Scientist: The target is a MazG-like family protein from Paenibacillus, possibly a single domain of it: MLDFLVSTEDINVDREDCCLKYKNNPAELLERGEILFLYIKNICRIGENKMIDLLQLQKRVYQNKVAKGFNVTDIFQEFCFIYGELSEACEAYLKKKDDLGEELADVALYLIGLSELLGINLEEEIIHKMEKNEKRIYENKDGVLTKVKE

The starting design is a 73-residue minibinder: DSEELKRRVREAARASGNPEAQRLVEEVLARYGDRMKASDLMALLGRILKAKQKGEDAAEAVRRFAERFRMTQ

Modelled complex:
């Protein structure tokens, strides 16, 4: 039981499952309040590790391109890179290659880098677009899902 | 403009310094050029430019593009 809390670096730890394991031993939990605090702290750190600061990632992509002497000025060339990389990702999918995730990450990083070159905050644009899409669907679900008012 | 994109593709292949890439580009454009959308030409151009930037084989980039393009016709 305590080894589970000490070894909270395991990403497969289920928070709900953890709570169930301590449900029948409240005295140990109270005696080891420091361990519960460390467990909660580790859960938060795991959550942080899954969070991506997209604006910071935009800057990191740009900085890496500059450091390596890659293109940072020809916007049309960056669009060509995106088309080429997407084509390679599709090829990886069709051939069932085990590097598809890496190929999709490359596509995303090119889009993120392009956004930085254009001065676009991609995170804000994504959030705004998602909210708009969700609201439009909800506003048209008045018994008829397919109608869209202008 | 499709013709401008074809010109850029040819230029990128020539700039690669790889004569085989140049021949393959001409073969692709002669065989498929009338059926290639702007996005297809941009993808081909991007593959050639990426190969040059990364020190990879530009002829192989063209061959892989042609094979995939043929399969998706």
């Amino acid at each position: 039981m305590l080894d589970f809390l000490v070894s909270t670096e395991d990403i497969n730890v289920d928070r709900e499952d953890c709570c169930l394991k301590y449900k029948n031993n409240p005295a140990e939990l109270l005696e080891r309040g420091e361990i519960l605090f460390l467990y909660i702290k580790n859960i938060c750190r795991i959550g942080e590790n899954k969070m991506i600061d997209l604006l910071q990632l935009q800057k990191r992509v740009y900085q890496n391109k500059v450091a390596k002497g890659f293109n940072v000025t020809d916007i049309f060339q960056e669009f060509c890179f995106i088309y080429g990389e997407l084509s390679e990702a599709c090829e990886a999918y069709l051939k069932k290659k085990d590097d598809l995730g890496e190929e999709l990450a490359d596509v995303a990083l090119y889009l993120i880098g392009l956004s930085e070159l254009l001065g676009i905050n991609l995170e804000e644009e994504i959030i705004h677009k998602m909210e708009k899409n969700e609201k439009r669907i909800y506003e048209n679900k008045d018994g008829v899902l397919t109608k869209v008012k202008e | 403009d499709s013709e401008e994109l074809k010109r850029r593709v040819r230029e990128a292949a020539r700039a690669s310094g790889n004569p085989e890439a140049q021949r393959l580009v001409e073969e692709v454009l002669a065989r498929y050029g009338d059926r290639m959308k702007a996005s297809d030409l941009m993808a081909l151009l991007g593959r050639i430019l990426k190969a040059k930037q990364k020190g990879e084989d530009a002829a192989e980039a063209v061959r892989r593009f042609a094979e995939r393009f043929r399969m998706t016709q």

How does it sit?

Colleague: The binder's helix 3 lies along the target helix spanning F76 to E91. Binder M42 rests among target F76, F79, C80 and Y83, while R47 and K50 pair with target glutamates. Helix 1 adds L5 and R8 against target F76, and helix 4 brings R64 and R68 to target E91. All the structures and changes in binding here are computed, and none is measured.

Scientist: What does R68H do? The binder's arginine hydrogen-bonds to the side chain and backbone of target S87 and lies against C90 and E91.

Colleague: The variant is predicted to bind far better and becomes the running best. Histidine keeps C90 and E91 but gives up S87. Binder R47 and R64 already supply positive charge here, so a compact, mostly neutral ring may relieve crowding, even though R64 now lies near target K95.

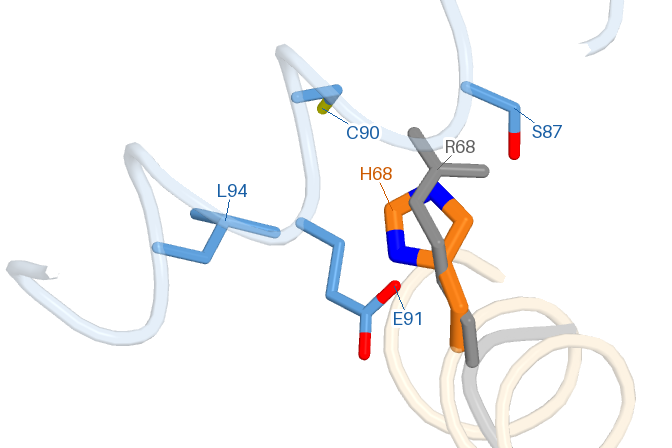
R68H is shown by target S87, C90, E91 and L94, with the old side chain gray, the new one orange and target residues blue. Here and below, any dashes link polar atoms that lie close in one sampled model; the text counts only contacts that most of the models share.

Scientist: What about A43L with R47H? Binder A43 touches target Y83, while R47 hydrogen-bonds to S87, lies along E88 and forms a salt bridge with E91.

Colleague: Predicted affinity is far lower. The binder has no reliable placement, so there are no new contacts to read. Added bulk at 43 or the loss of arginine's reach could be responsible.

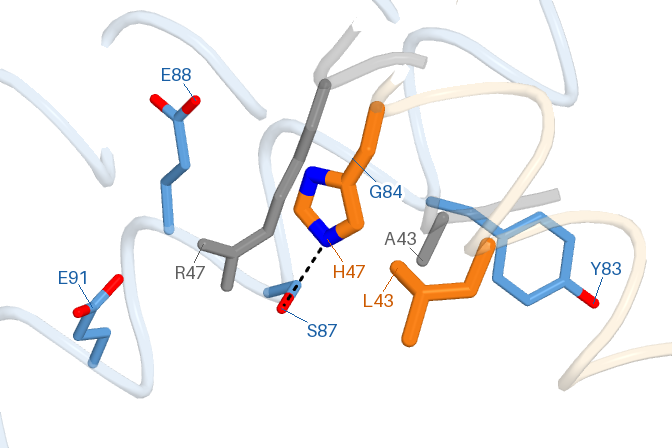
A43L and R47H appear with target Y83, G84, S87, E88 and E91.

Scientist: Suppose we combine L49I and R64Y. The leucine meets target Q77 and F81, and the arginine pairs with E91, close to the like charges of K95 and K97.

Colleague: The modelled interface deteriorates sharply. Isoleucine keeps the same partners, but tyrosine only grazes E91, and binder E67 ends up near that same negative charge. The lost salt bridge is a plausible cause, though isoleucine's branched shape could also contribute.

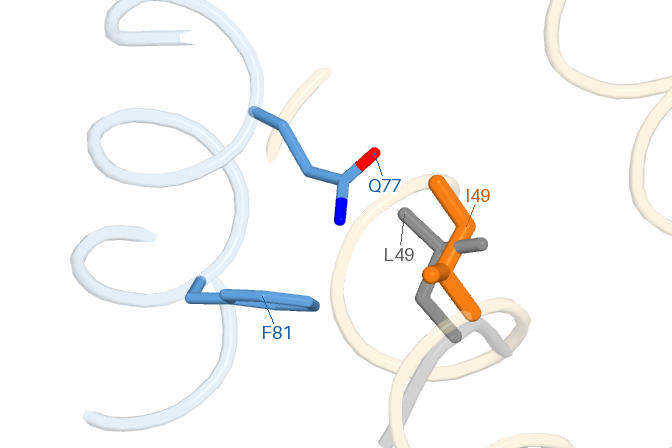
L49I is drawn beside target Q77 and F81.

Scientist: And L45E, where the binder's leucine rests on target C80?

Colleague: That is predicted to boost binding, and it joins H68 in the running best. Glutamate still touches C80, and binder Q53 picks up target F81. No salt bridge appears, so the contacts leave the gain largely unexplained. The position may simply suit a polar side chain.

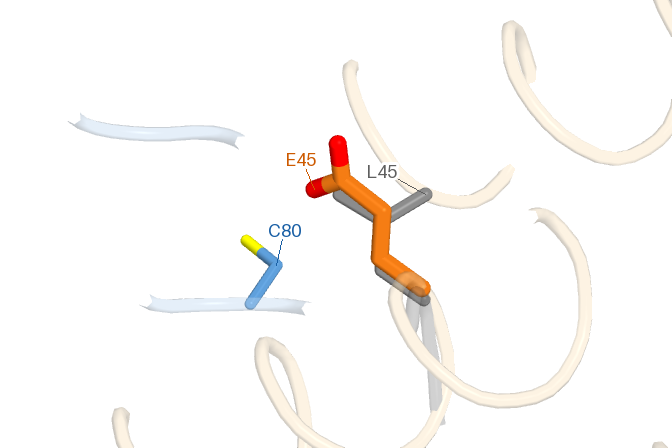
L45E is shown against target C80.

Scientist: How does M42Y fare? The methionine sits among target F76, F79, C80 and Y83.

Colleague: It ranks far lower. Tyrosine holds F76 and Y83 but loses F79 and C80, and binder K50 no longer lies against target E85. A flexible methionine can probably follow this hydrophobic hollow in a way a rigid ring cannot.

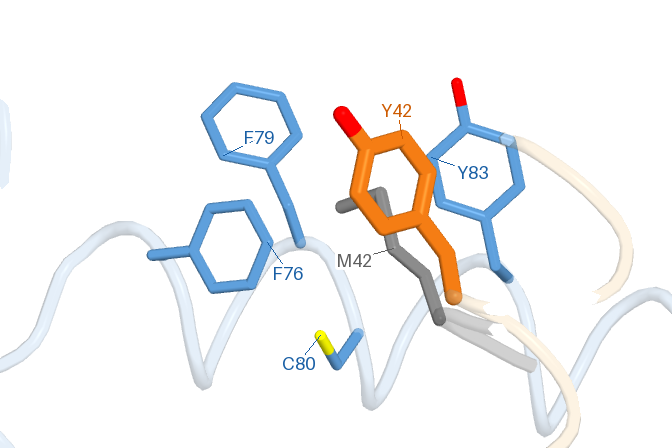
M42Y appears among target F76, F79, C80 and Y83.

Scientist: Take S39W with R47L. The serine touches target Y83, and the arginine has its links to S87, E88 and E91.

Colleague: The pair is predicted to diminish binding greatly. Tryptophan still meets Y83, while leucine touches G84 and E88 without hydrogen bonds or a salt bridge. Binder Q53 also leaves target F81. A hydrocarbon seems a poor match for this acidic patch, but the tryptophan's share is unknown.

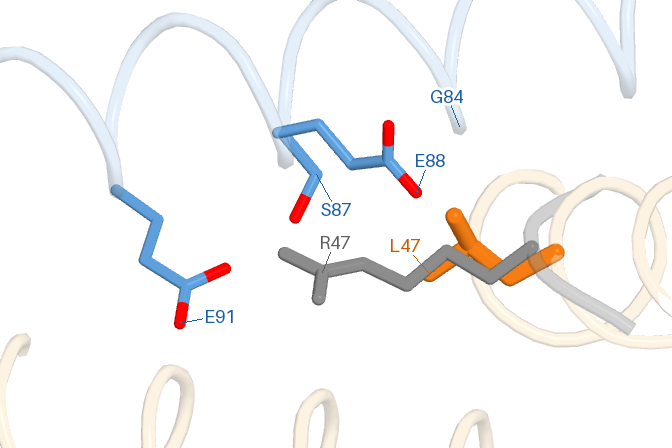
R47L is drawn with target G84, S87, E88 and E91.

Scientist: What happens with A43T alone, at the alanine facing target Y83?

Colleague: It is predicted to bind worse. Threonine touches Y83 and gains no other partner. The helices probably sit too close here for a larger side chain, which would also fit the variant containing A43L.

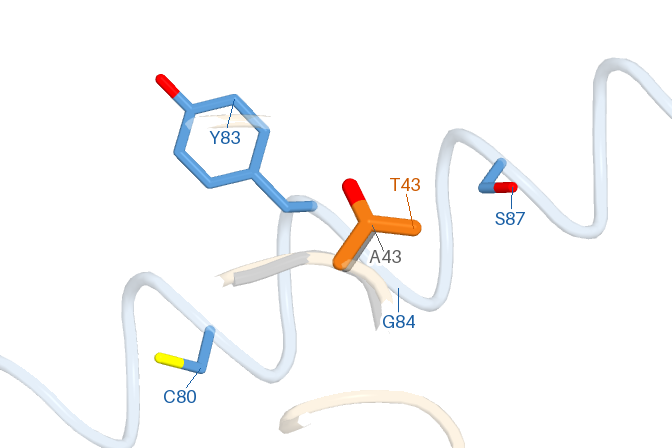
A43T is shown near target C80, Y83, G84 and S87.

Scientist: What of K54F together with H68Y? The binder's lysine has no lasting contact, and its histidine lies on target C90 and E91.

Colleague: The modelled interface improves, and both replacements enter the running best. F54 meets target F70 in a loop, while Y68 spans S87, C90, E91 and L94. Binder M71 now reaches target L94 and K95, although Q53 loses F81. The rings likely bury more surface at opposite ends of the site, but neither can be credited alone.

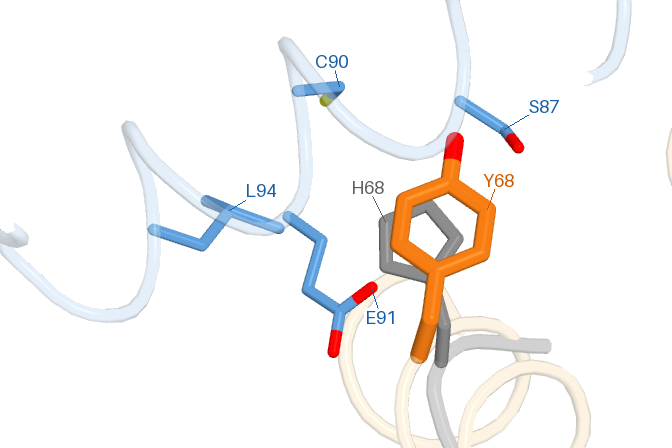
H68Y appears with target S87, C90, E91 and L94.

Scientist: Now consider A43L with M71A. The alanine faces target Y83, and the methionine covers L94 and K95.

Colleague: This variant ranks far lower, and the prediction settles on no dependable arrangement. That happens in both variants with L43, which again suggests crowding, though removing methionine's packing may also matter.

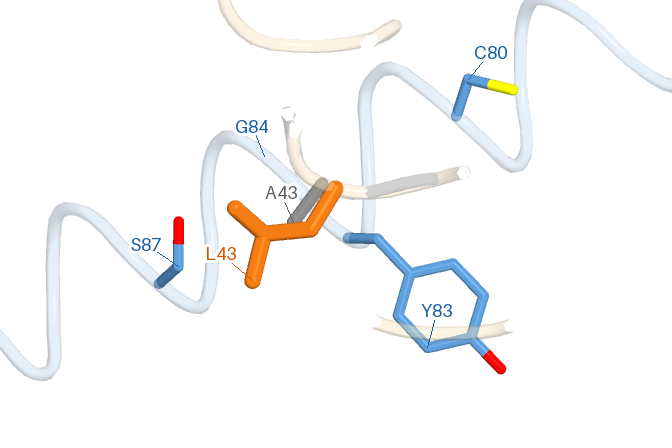
A43L is drawn near target C80, Y83, G84 and S87.

Scientist: How about L49F, at the leucine touching target Q77 and F81?

Colleague: Predicted affinity is lower. Phenylalanine has the same partners, so the contacts don't reveal why. Leucine's shape may just fit better, as the variant containing L49I would also allow.

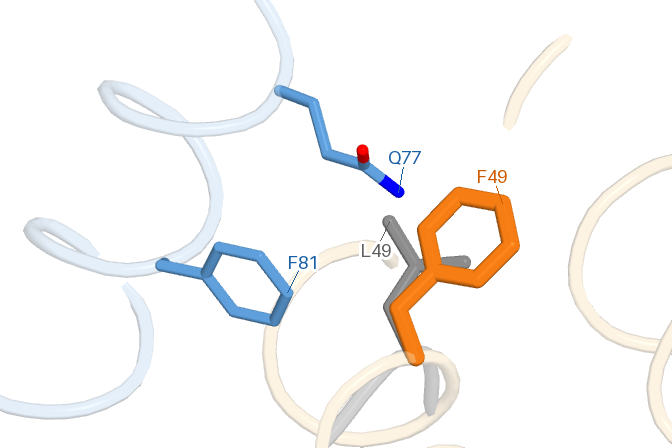
L49F is shown beside target Q77 and F81.

Scientist: And A15E, in the binder's helix 1? That alanine makes no regular contact with the target.

Colleague: Predicted binding is essentially unchanged, and the running best keeps its alanine. The glutamate finds no partner either, presumably because it is too far from the target.

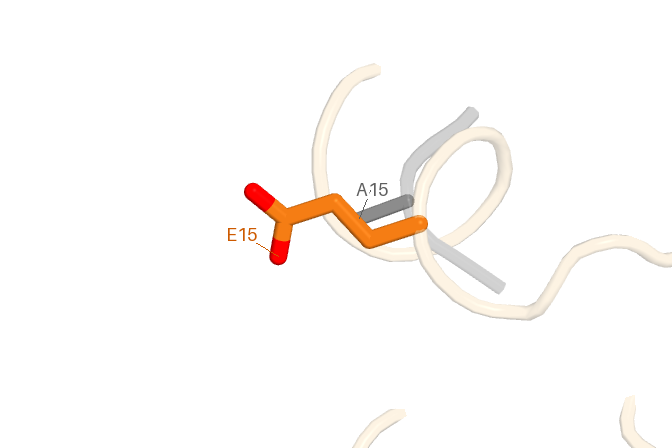
A15E is shown with no target residue close enough to draw.

Scientist: What if R47H comes with L49H? The arginine engages target S87, E88 and E91, and the leucine Q77 and F81.

Colleague: The variant is predicted to bind much worse. H47 touches G84 and hydrogen-bonds to S87 and E88, but the E91 salt bridge is gone. H49 keeps leucine's partners. Binder K50 and Y68 also lose packing against target E85 and L94, respectively. Hydrogen bonds may not make up for arginine's charge and reach, though a polar ring against F81 could cost something too.

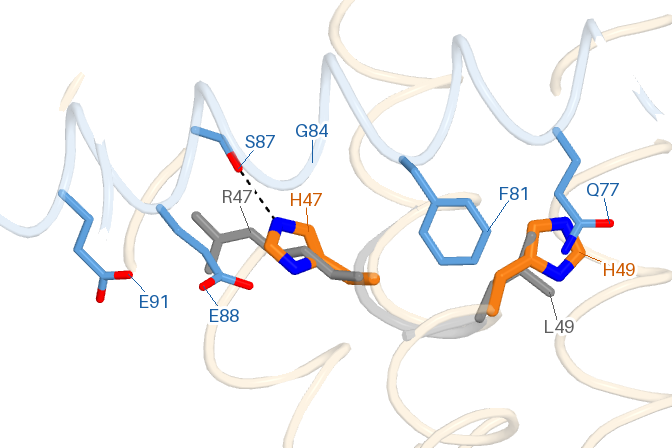
R47H and L49H appear with target Q77, F81, G84, S87, E88 and E91.

Scientist: In the running best, binder E67 forms a salt bridge with target K95. What does E67D do?

Colleague: It ranks about level, so E67 stays. Aspartate makes the same salt bridge, probably because the flexible lysine can adjust to a shorter partner.

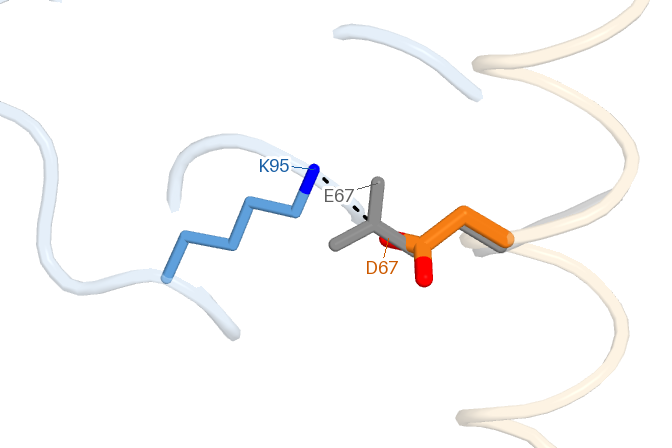
E67D is drawn with target K95.

Scientist: What about G46R? The binder's glycine only brushes target C80 and F81.

Colleague: The modelled interface deteriorates severely. Arginine presses on C80, F81 and G84, but binder E45 loses C80, and L49 loses Q77 and F81. The long side chain seems to wedge the helices apart where glycine lets them approach.

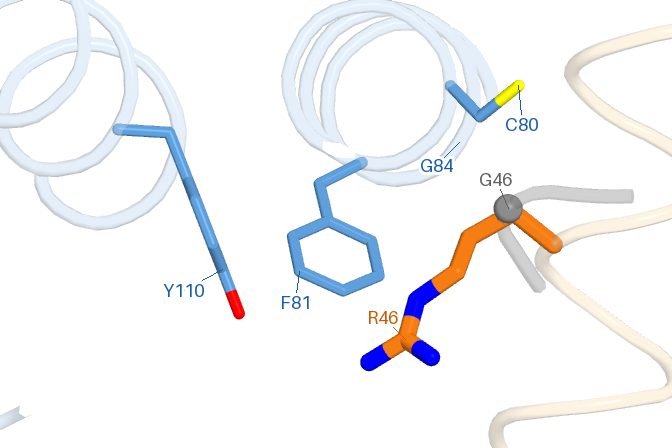
G46R is shown by target C80, F81, G84 and Y110.

Scientist: And M42A, at the methionine among target F76, F79, C80 and Y83?

Colleague: Predicted affinity is much lower. Alanine touches C80 and Y83 but cannot reach F76 or F79. Taken with M42Y, this suggests the hollow needs a side chain both long enough to fill it and flexible enough to fit.

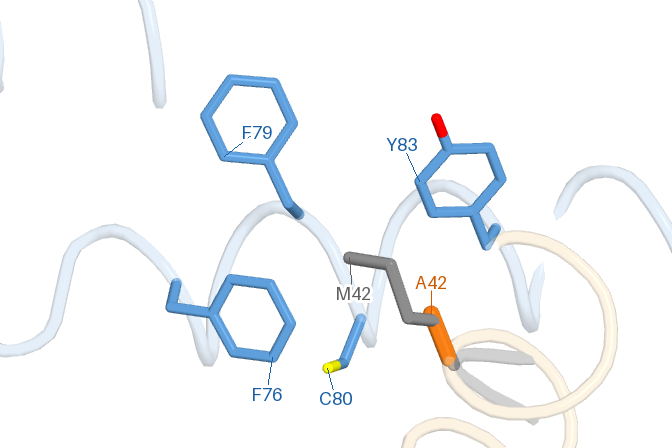
M42A appears among target F76, F79, C80 and Y83.

Scientist: How does R47K compare, given arginine's hydrogen bonds to target S87 and salt bridge with E91?

Colleague: It is predicted to diminish binding sharply. Lysine pairs with E88 instead, leaving S87 and E91, and binder Y68 loses target L94. With nothing else replaced, this shows that positive charge is not enough in the model. Arginine's broad guanidinium group probably matters because it can engage S87 and E91 together, which neither histidine nor leucine does.

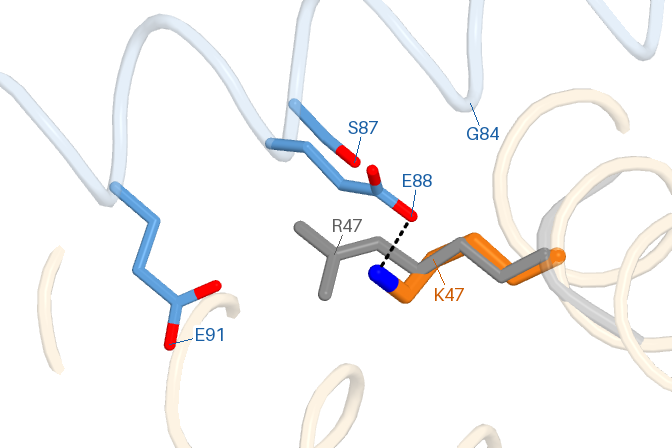
R47K is drawn with target G84, S87, E88 and E91.

Scientist: And E45D, where the binder's glutamate touches target C80?

Colleague: Predicted affinity hardly moves, so E45 remains. Aspartate keeps C80 and adds a hydrogen bond to target Q77, while binder Y68 loses L94. Those changes may offset each other, and either acid seems to suit the position.

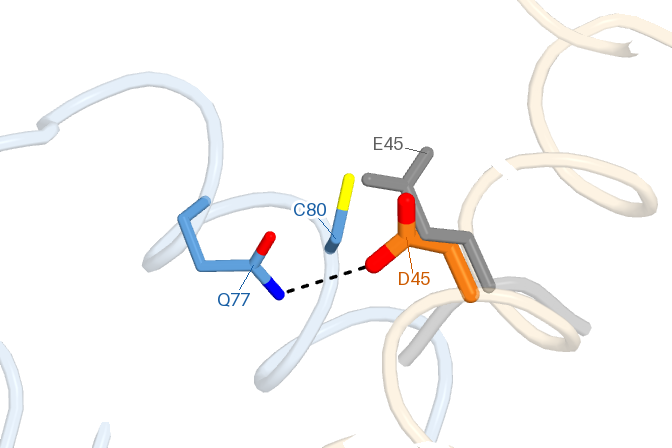
E45D is shown with target Q77 and C80.

Scientist: Which design comes out best overall?

Colleague: The one carrying L45E, K54F and R68Y, the last reached by way of histidine: DSEELKRRVREAARASGNPEAQRLVEEVLARYGDRMKASDLMALEGRILKAKQFGEDAAEAVRRFAEYFRMTQ

It is predicted to bind far better than the starting design, and its modelled interface is confident.

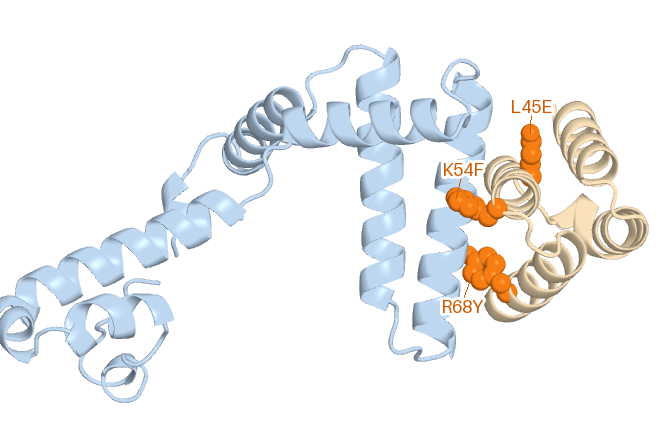
The final complex shows the target in pale blue, the binder in pale orange and the side chains that differ from the start as orange spheres.

Scientist: So what does this target want from a binder?

Colleague: The predictions favor a close-fitting helix with methionine at binder position 42, filling the hollow of target F76, F79, C80 and Y83, and arginine at 47, linking target S87 and E91. They favor alanine at 43 and glycine at 46, where space appears tight, leucine at 49 against target F81, and either acid at 45.

Toward the edges, they favor a ring over arginine at 68, with Y68 near target L94 and F54 on target F70 helping as a pair. The best design also keeps salt bridges from binder K50 to target E85 and E88, from R64 to E91, and from E67 to K95, where aspartate serves about as well.

The changes they advise against are added bulk at 43 or 46, a rigid ring or tiny side chain at 42, phenylalanine at 49, and the loss of arginine at 47, even to lysine.